The target was the small subunit of exodeoxyribonuclease 7 from Actinomycetota, or possibly one domain of it. The site was a mostly helical surface with a short glycine-containing loop, where hydrophobic side chains lay alongside several acidic ones.

Target sequence: MSEESLSYEQARAELVAVVEKLEAGGATLEESLGLWERGEKLADTCQAWLDGARERLEKARAAEA

Starting antibody Fv: VH: EVQLLESGGGLVQPGGSLRLSCAASGFTFSSNTMSWVRQAPGKGLEWVSSIFGKAGDTYYADSVKGRFTISRDNSKNTLYLQMNSLRAEDTAVYYCARFPFFPVLDPSGGIVWGQGTTVTVSS VL: QAVLTQPASLSASPGASASLTCTLRSGISVSSRYIYWYQQKPGSPPQYLLRYSSDSSKQQGSGVPSRFSGSKDASANAGILLISGLQSEDEADYYCMISSFISMVFGGGTKLTVL

Computed backbone of the complex, before any changes:
Amino acid sequence: MSEESLSYEQARAELVAVVEKLEAGGATLEESLGLWERGEKLADTCQAWLDGARERLEKARAAEA
Amino acid sequence: EVQLLESGGGLVQPGGSLRLSCAASGFTFSSNTMSWVRQAPGKGLEWVSSIFGKAGDTYYADSVKGRFTISRDNSKNTLYLQMNSLRAEDTAVYYCARFPFFPVLDPSGGIVWGQGTTVTVSS
Amino acid sequence: QAVLTQPASLSASPGASASLTCTLRSGISVSSRYIYWYQQKPGSPPQYLLRYSSDSSKQQGSGVPSRFSGSKDASANAGILLISGLQSEDEADYYCMISSFISMVFGGGTKLTVL
Repeated sequence: MSEESLSYEQARAELVAVVEKLEAGGATLEESLGLWERGEKLADTCQAWLDGARERLEKARAAEA
Repeated sequence: EVQLLESGGGLVQPGGSLRLSCAASGFTFSSNTMSWVRQAPGKGLEWVSSIFGKAGDTYYADSVKGRFTISRDNSKNTLYLQMNSLRAEDTAVYYCARFPFFPVLDPSGGIVWGQGTTVTVSS
Repeated sequence: QAVLTQPASLSASPGASASLTCTLRSGISVSSRYIYWYQQKPGSPPQYLLRYSSDSSKQQGSGVPSRFSGSKDASANAGILLISGLQSEDEADYYCMISSFISMVFGGGTKLTVL
């Protein structure tokens, strides 16, 4: 499943799982790098959703003026 | 409120040892990566070491590998730095820091720093 | 070779703008990374200002004025902290930082003087 299709809730849940796996230990260096790279993409997805929500709220306030 | 309070700094001779502590409150300590960052007088910030929350995996800057040991006691919400074979260049203010892997997950949005504790290595 | 390079000092007049650069060493691309910025005043620990990866992936620290902003110069492989409308209280040391999965890497810091 590509991260472009993920909802905010799905991306956040996957990101939490990535953090939990990184923090649990036992991954090889290669596995840890892969998890980190996936986490960076998920974090960007989460941030994009939050920025979009903020923009919609700001536009709604400006339209009332 | 997230709070970090360092202690255990002091004056020590070269080759000596010192143990730093950092008392943490206001967050779930056991699930957060913790770090030590130091700043020598008149110099910039230097990352020293990090420790993961659950597994306790540890990482060190090359300048301290083999001499410093980071550890944590999750039951006491306390981070430690054991410093052995101290050198003059280890003289610095040592900060305890909570550093989220991915800040988007952290409502505070950033790294939380302690007040620092001063280590002076001098004859 | 330093991973992050910052100029040691910068001076600017009150009301002007300051552009603080943080250059990543060859082999580490600025385009894929969050650049974190911290302000430090004498006798105090560093304070988080903001992080920037792109205009759609950025965050201002709590209580940090909007006159502080982040950007990147891809051709110079550098992160940029822009401080507009400089005030005397902006006189401080400024550090950039990148995180990797196992460490934090700081630049050497820039001392900003407001004259």

All complexes were modeled and all binding outcomes predicted from them; nothing was measured. Binder residues carry H: or L: for the heavy or light chain and are numbered sequentially along each, while target residues have no prefix. Each mutant was made from the baseline, the best design up to that point.

H:L105Y replaced a CDR-H3 leucine that lay against R12, L15 and V16. Taken on its own, the substitution was predicted to disfavor binding. The mutant could not be placed reliably, but a bulkier, more polar ring may have fitted this largely aliphatic patch poorly.

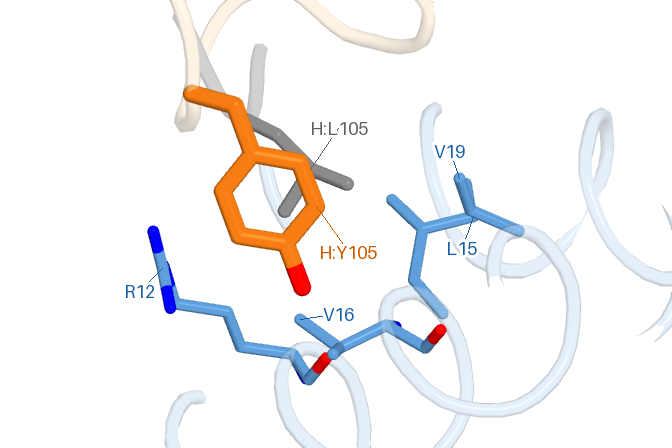
H:L105Y overlaid on the baseline pose near R12, L15, V16 and V19, with the old side chain gray, the new one orange and target residues blue. Only one of the repeated predictions is pictured each time, with dashes for its possible hydrogen bonds; the text counts only contacts that most of the models share.

H:V104Y changed the neighboring valine, which contacted A43 and C46. The mutant was predicted to be affinity-lowering. Its pose was uncertain, though a position facing such small residues plausibly lacked room for tyrosine.

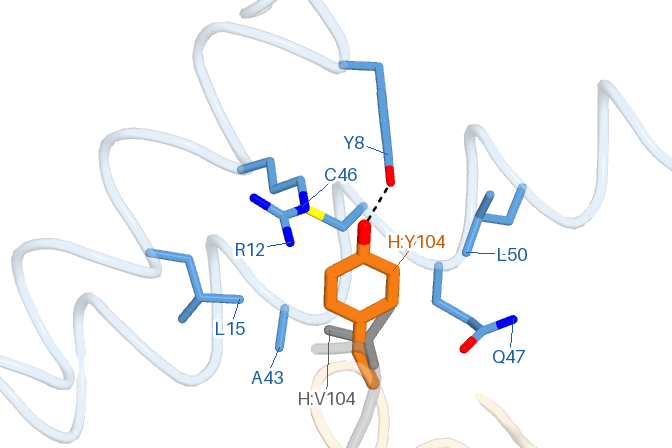
H:V104Y with target residues including A43, C46, Q47 and L50.

H:N32K put lysine in place of a CDR-H1 asparagine that only grazed E23. The binder bearing it was expected to engage the target about as tightly as the baseline and was not kept. Lysine also stayed at the fringe of E23, apparently gaining little from the opposite charge.

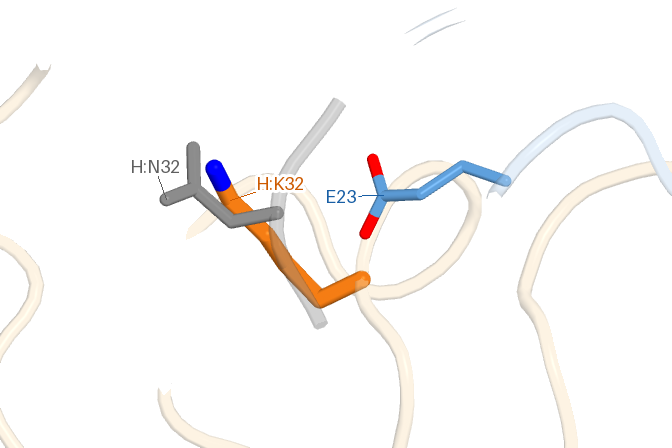
H:N32K beside E23.

L:S57R altered a CDR-L2 serine in marginal contact with D44, Q47 and D51. Computed affinity seemed about the same as that of the baseline, which stood. Arginine formed a salt bridge with D44, while H:F102 gained contact with V18 and H:V104 with Q47. The cost of desolvating and ordering arginine may have offset these gains.

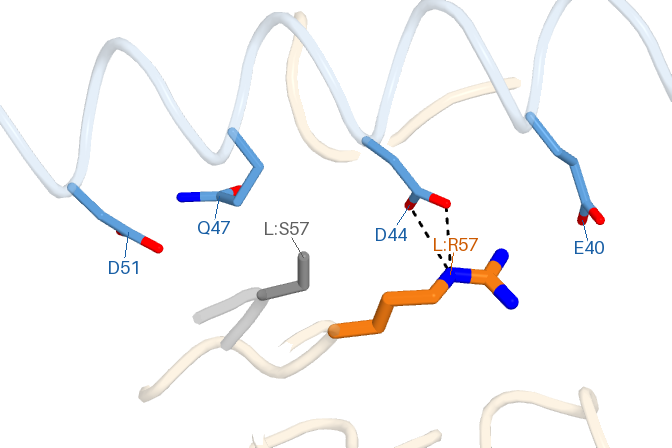
L:S57R with E40, D44, Q47 and D51.

L:F101T removed a CDR-L3 ring that rested on L29, S32, L33 and W36. With threonine, predicted binding weakened. No dependable pose emerged, but a small polar residue presumably could not cover this mostly hydrophobic patch.

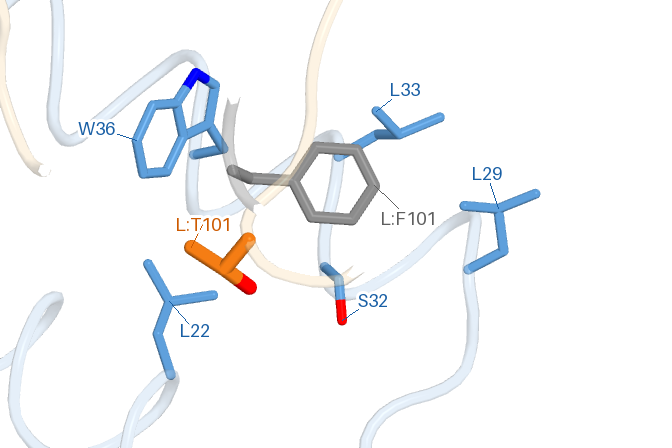
L:F101T with L22, L29, S32, L33 and W36.

H:F102M replaced the CDR-H3 phenylalanine nestled among L15, V19, W36, G39, E40 and A43. By itself, it appeared to disfavor binding in the model. Methionine's contacts could not be assigned with confidence; its flexible chain was probably a poor substitute for a broad, rigid ring.

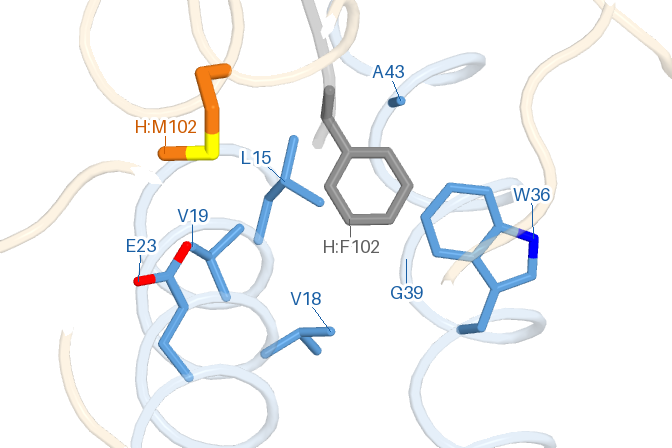
H:F102M overlaid on the baseline pose, with target residues including L15, V19, W36 and A43.

H:F102L exchanged the same ring, with the same contacts, for leucine. This mutant was classed as affinity-lowering in the prediction. Its pose was also unresolved, but the two results together suggested that hydrophobicity was not enough without the size or flatness of phenylalanine.

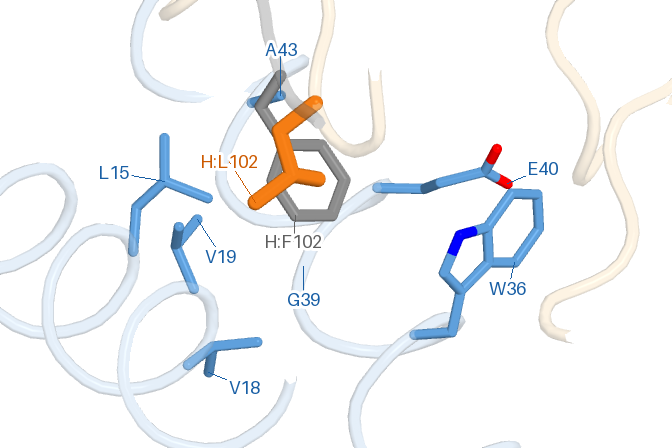
H:F102L with target residues including L15, V19, W36 and A43.

H:D57G removed a CDR-H2 aspartate that brushed the loop residues G25 and G26. The mutant was predicted to hold the target less tightly than the baseline. It could not be positioned with confidence, so the cause was unclear, though glycine may have loosened this part of CDR-H2.

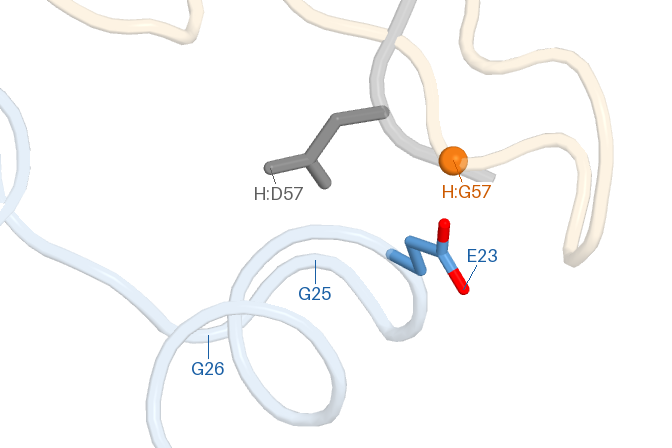
H:D57G near E23, G25 and G26.

L:Y34F took the hydroxyl from a CDR-L1 tyrosine that hydrogen-bonded to D44. Modeled affinity seemed about equal to that of the baseline, and tyrosine stayed. The new pose was uncertain, but the result hinted that this hydrogen bond contributed little.

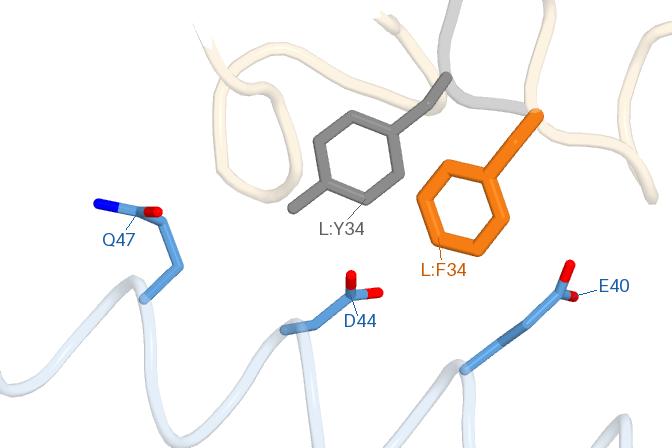
L:Y34F with E40, D44 and Q47.

H:S31A changed a CDR-H1 serine that scarcely reached E23. With alanine, predicted binding held steady, and the baseline was unchanged. Alanine was equally peripheral, suggesting that the hydroxyl was dispensable. A new contact between L:Q59 and Q47 brought no evident benefit.

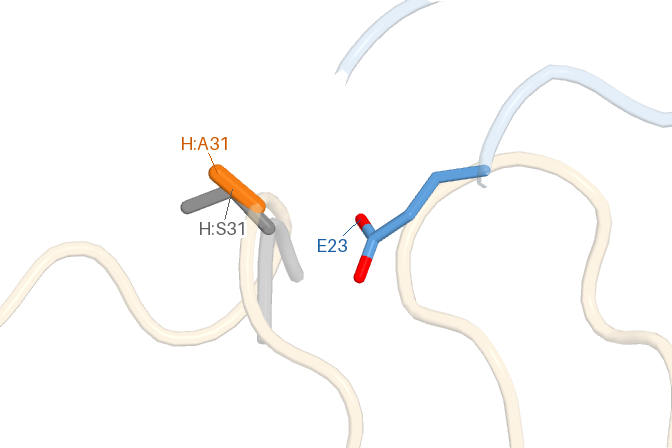
H:S31A beside E23.

L:R51H replaced a framework arginine that hydrogen-bonded to Q47. In isolation it appeared binding-neutral in the model and was not adopted. Histidine made no consistent target contact, so the original bond may have been worth little more than one to water.

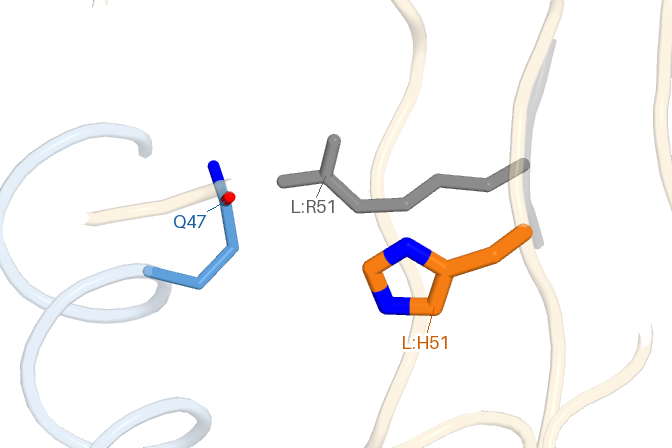
L:R51H beside Q47.

H:F52L substituted leucine for a CDR-H2 phenylalanine that pressed against L22 and E23. The mutant was predicted to be strongly affinity-enhancing and became the baseline. Leucine itself only skimmed L22, E23 and G25. Elsewhere, H:F102 gained contact with V18 and L22, and H:V104 with Q47, while H:F101 left V19 and W36. Removing the ring may have let CDR-H3 settle more favorably against the helices.

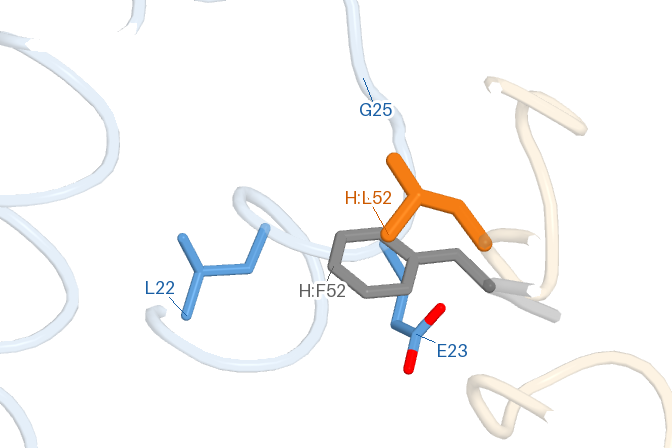
H:F52L with L22, E23 and G25.

L:I102G removed a CDR-L3 isoleucine that had no stable contact with the target. Computed affinity seemed lower than that of the new baseline. Glycine made no steady contact either. H:F99, H:F101 and L:S99 picked up W36, but H:F102 lost V18 and L22, and H:T33 lost a backbone hydrogen bond to E23. The isoleucine may have supported the arrangement of the binding loops indirectly.

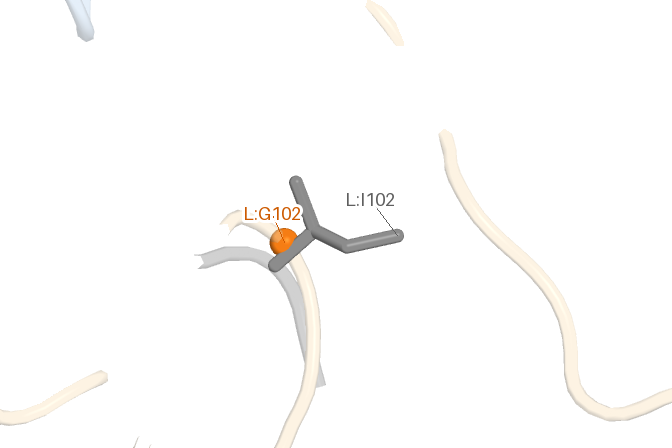
L:I102G, with no target residue close enough to be drawn.

H:A55G trimmed a CDR-H2 alanine that touched A24 and shared a backbone-to-backbone hydrogen bond with E23. With glycine, predicted binding improved, and the substitution joined H:F52L in the baseline. The hydrogen bond survived, the A24 contact disappeared, and H:D57 came to rest on G25. Losing the methyl group perhaps let CDR-H2 follow the target's loop more closely.

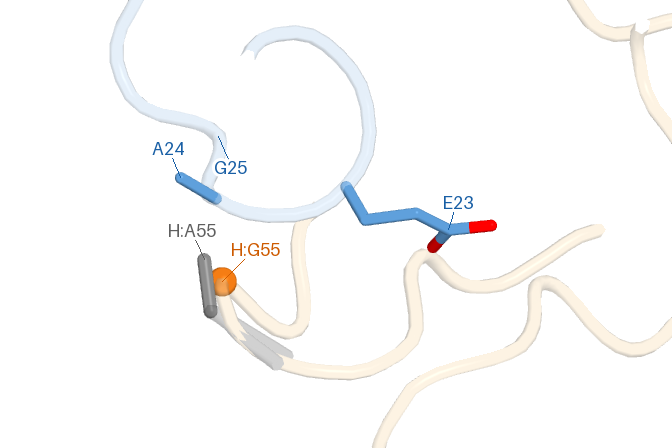
H:A55G with E23, A24 and G25.

L:K58R changed a CDR-L2 lysine whose backbone hydrogen-bonded to Q47. On its own it was predicted to be binding-neutral, and lysine was retained. Arginine kept that bond, as suited an interaction made by the main chain. It also brought its positive charge near the target's R54, at no apparent net cost.

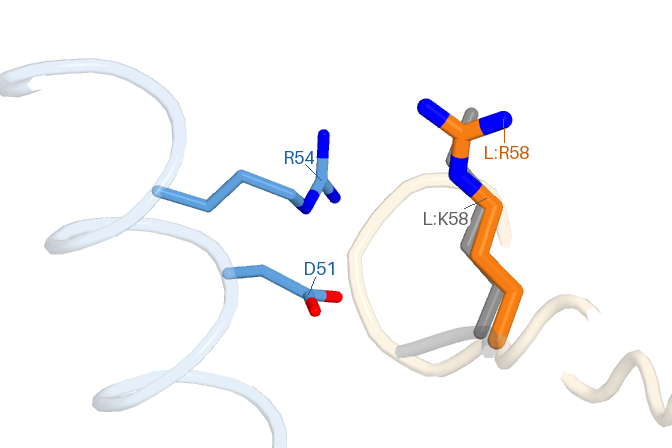
L:K58R with D51 and R54.

H:T33I replaced a CDR-H1 threonine that hydrogen-bonded to E23 through both side chain and backbone. The binder bearing it was predicted to engage the target far less tightly than the baseline. Only the backbone bond remained at this position. H:K54 also lost its backbone bond to E23 and H:F102 lost V18 and L22, although H:F101 regained V19. A nonpolar group in place of the hydroxyl probably deprived the carboxylate of a partner and disturbed the surrounding fit.

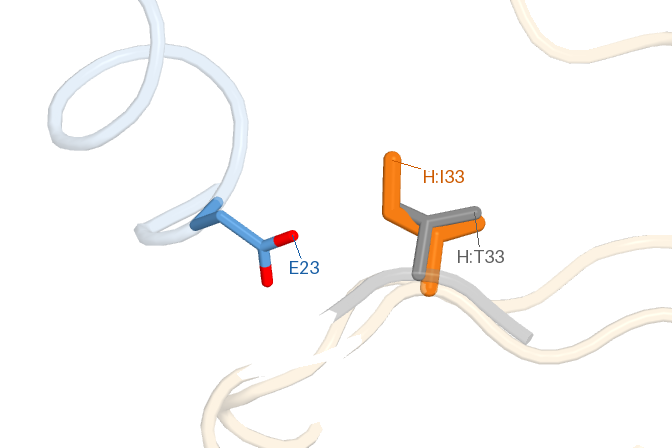
H:T33I beside E23.

H:V104L lengthened the valine that now contacted A43, C46 and Q47. Modeled affinity seemed lower than that of the baseline. Leucine kept only C46, H:F102 lost A43, and both L:R51 and L:K58 lost their hydrogen bonds to Q47. As with tyrosine, the larger side chain likely crowded a close approach to the helix.

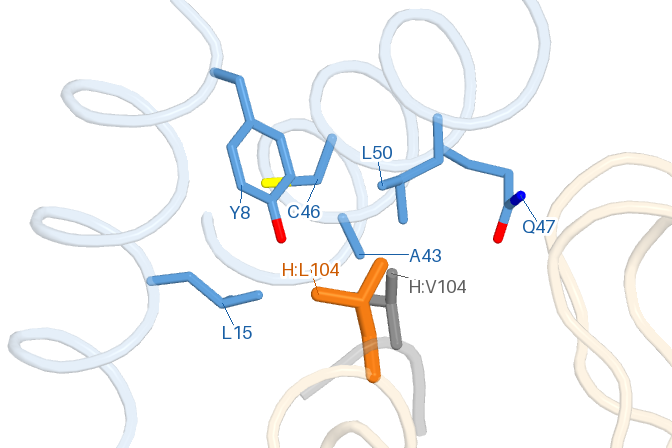
H:V104L with target residues including A43, C46, Q47 and L50.

H:G109I added a branched side chain at a CDR-H3 glycine with no persistent target contact. With isoleucine, predicted binding weakened. The new residue did not steadily reach the target either. H:F99 and H:F101 gained W36 and the H:L105 backbone bonded to R12, but H:F102 lost V18 and L22, and L:Y34 lost its bond to D44. Glycine may have allowed a loop shape that isoleucine hindered.

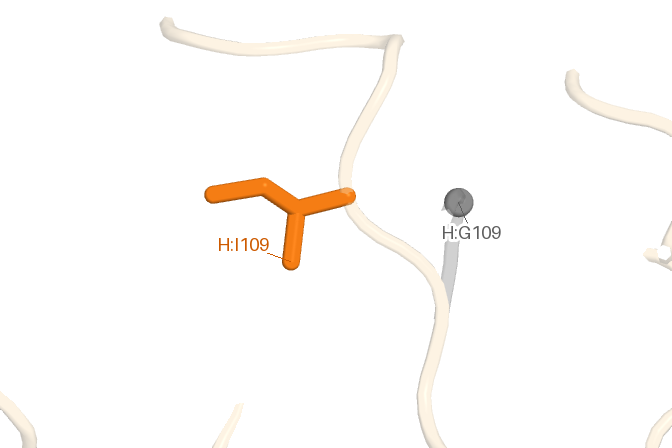
H:G109I with the baseline overlaid on the mutant's pose and no target residue close enough to be drawn.

The best design was H:F52L+H:A55G. It was predicted to bind far better than the starting Fv, with moderate confidence in the modeled interface.

Final sequence: VH: EVQLLESGGGLVQPGGSLRLSCAASGFTFSSNTMSWVRQAPGKGLEWVSSILGKGGDTYYADSVKGRFTISRDNSKNTLYLQMNSLRAEDTAVYYCARFPFFPVLDPSGGIVWGQGTTVTVSS VL: QAVLTQPASLSASPGASASLTCTLRSGISVSSRYIYWYQQKPGSPPQYLLRYSSDSSKQQGSGVPSRFSGSKDASANAGILLISGLQSEDEADYYCMISSFISMVFGGGTKLTVL

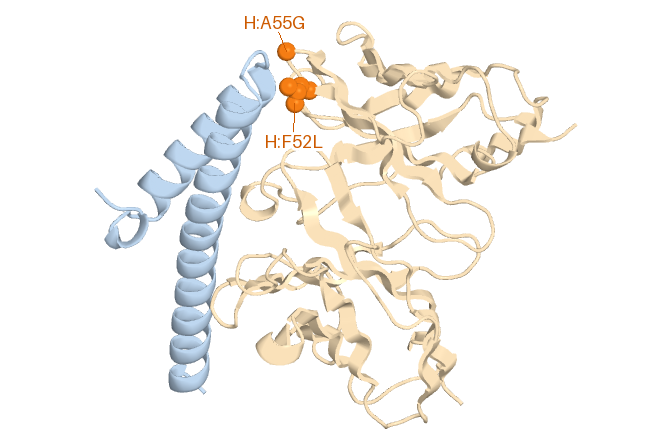
The whole H:F52L+H:A55G complex, with the target pale blue, the binder pale orange and the changed side chains as orange spheres.

Overall, the predictions favored a hydrophobic core beside a polar anchor on E23. The core called for aromatic rings at H:F102, among L15, V19 and W36, and at L:F101, against L33 and W36. It also suited a compact valine at H:104 and an aliphatic leucine at H:105. The anchor combined the H:T33 hydroxyl with backbone hydrogen bonds from H:T33, H:G53, H:K54 and H:G55. Around it, the models preferred the smaller leucine at H:52 and glycine at H:55, with aspartate kept at H:57 against the target's loop.

The predictions argued against removing either core ring, enlarging H:V104, putting tyrosine at H:105 or making H:T33 nonpolar. They also favored keeping L:I102 and H:G109, although neither steadily touched the target. Adding positive charge at the rim, or altering single light-chain contacts with D44 and Q47, made little predicted difference.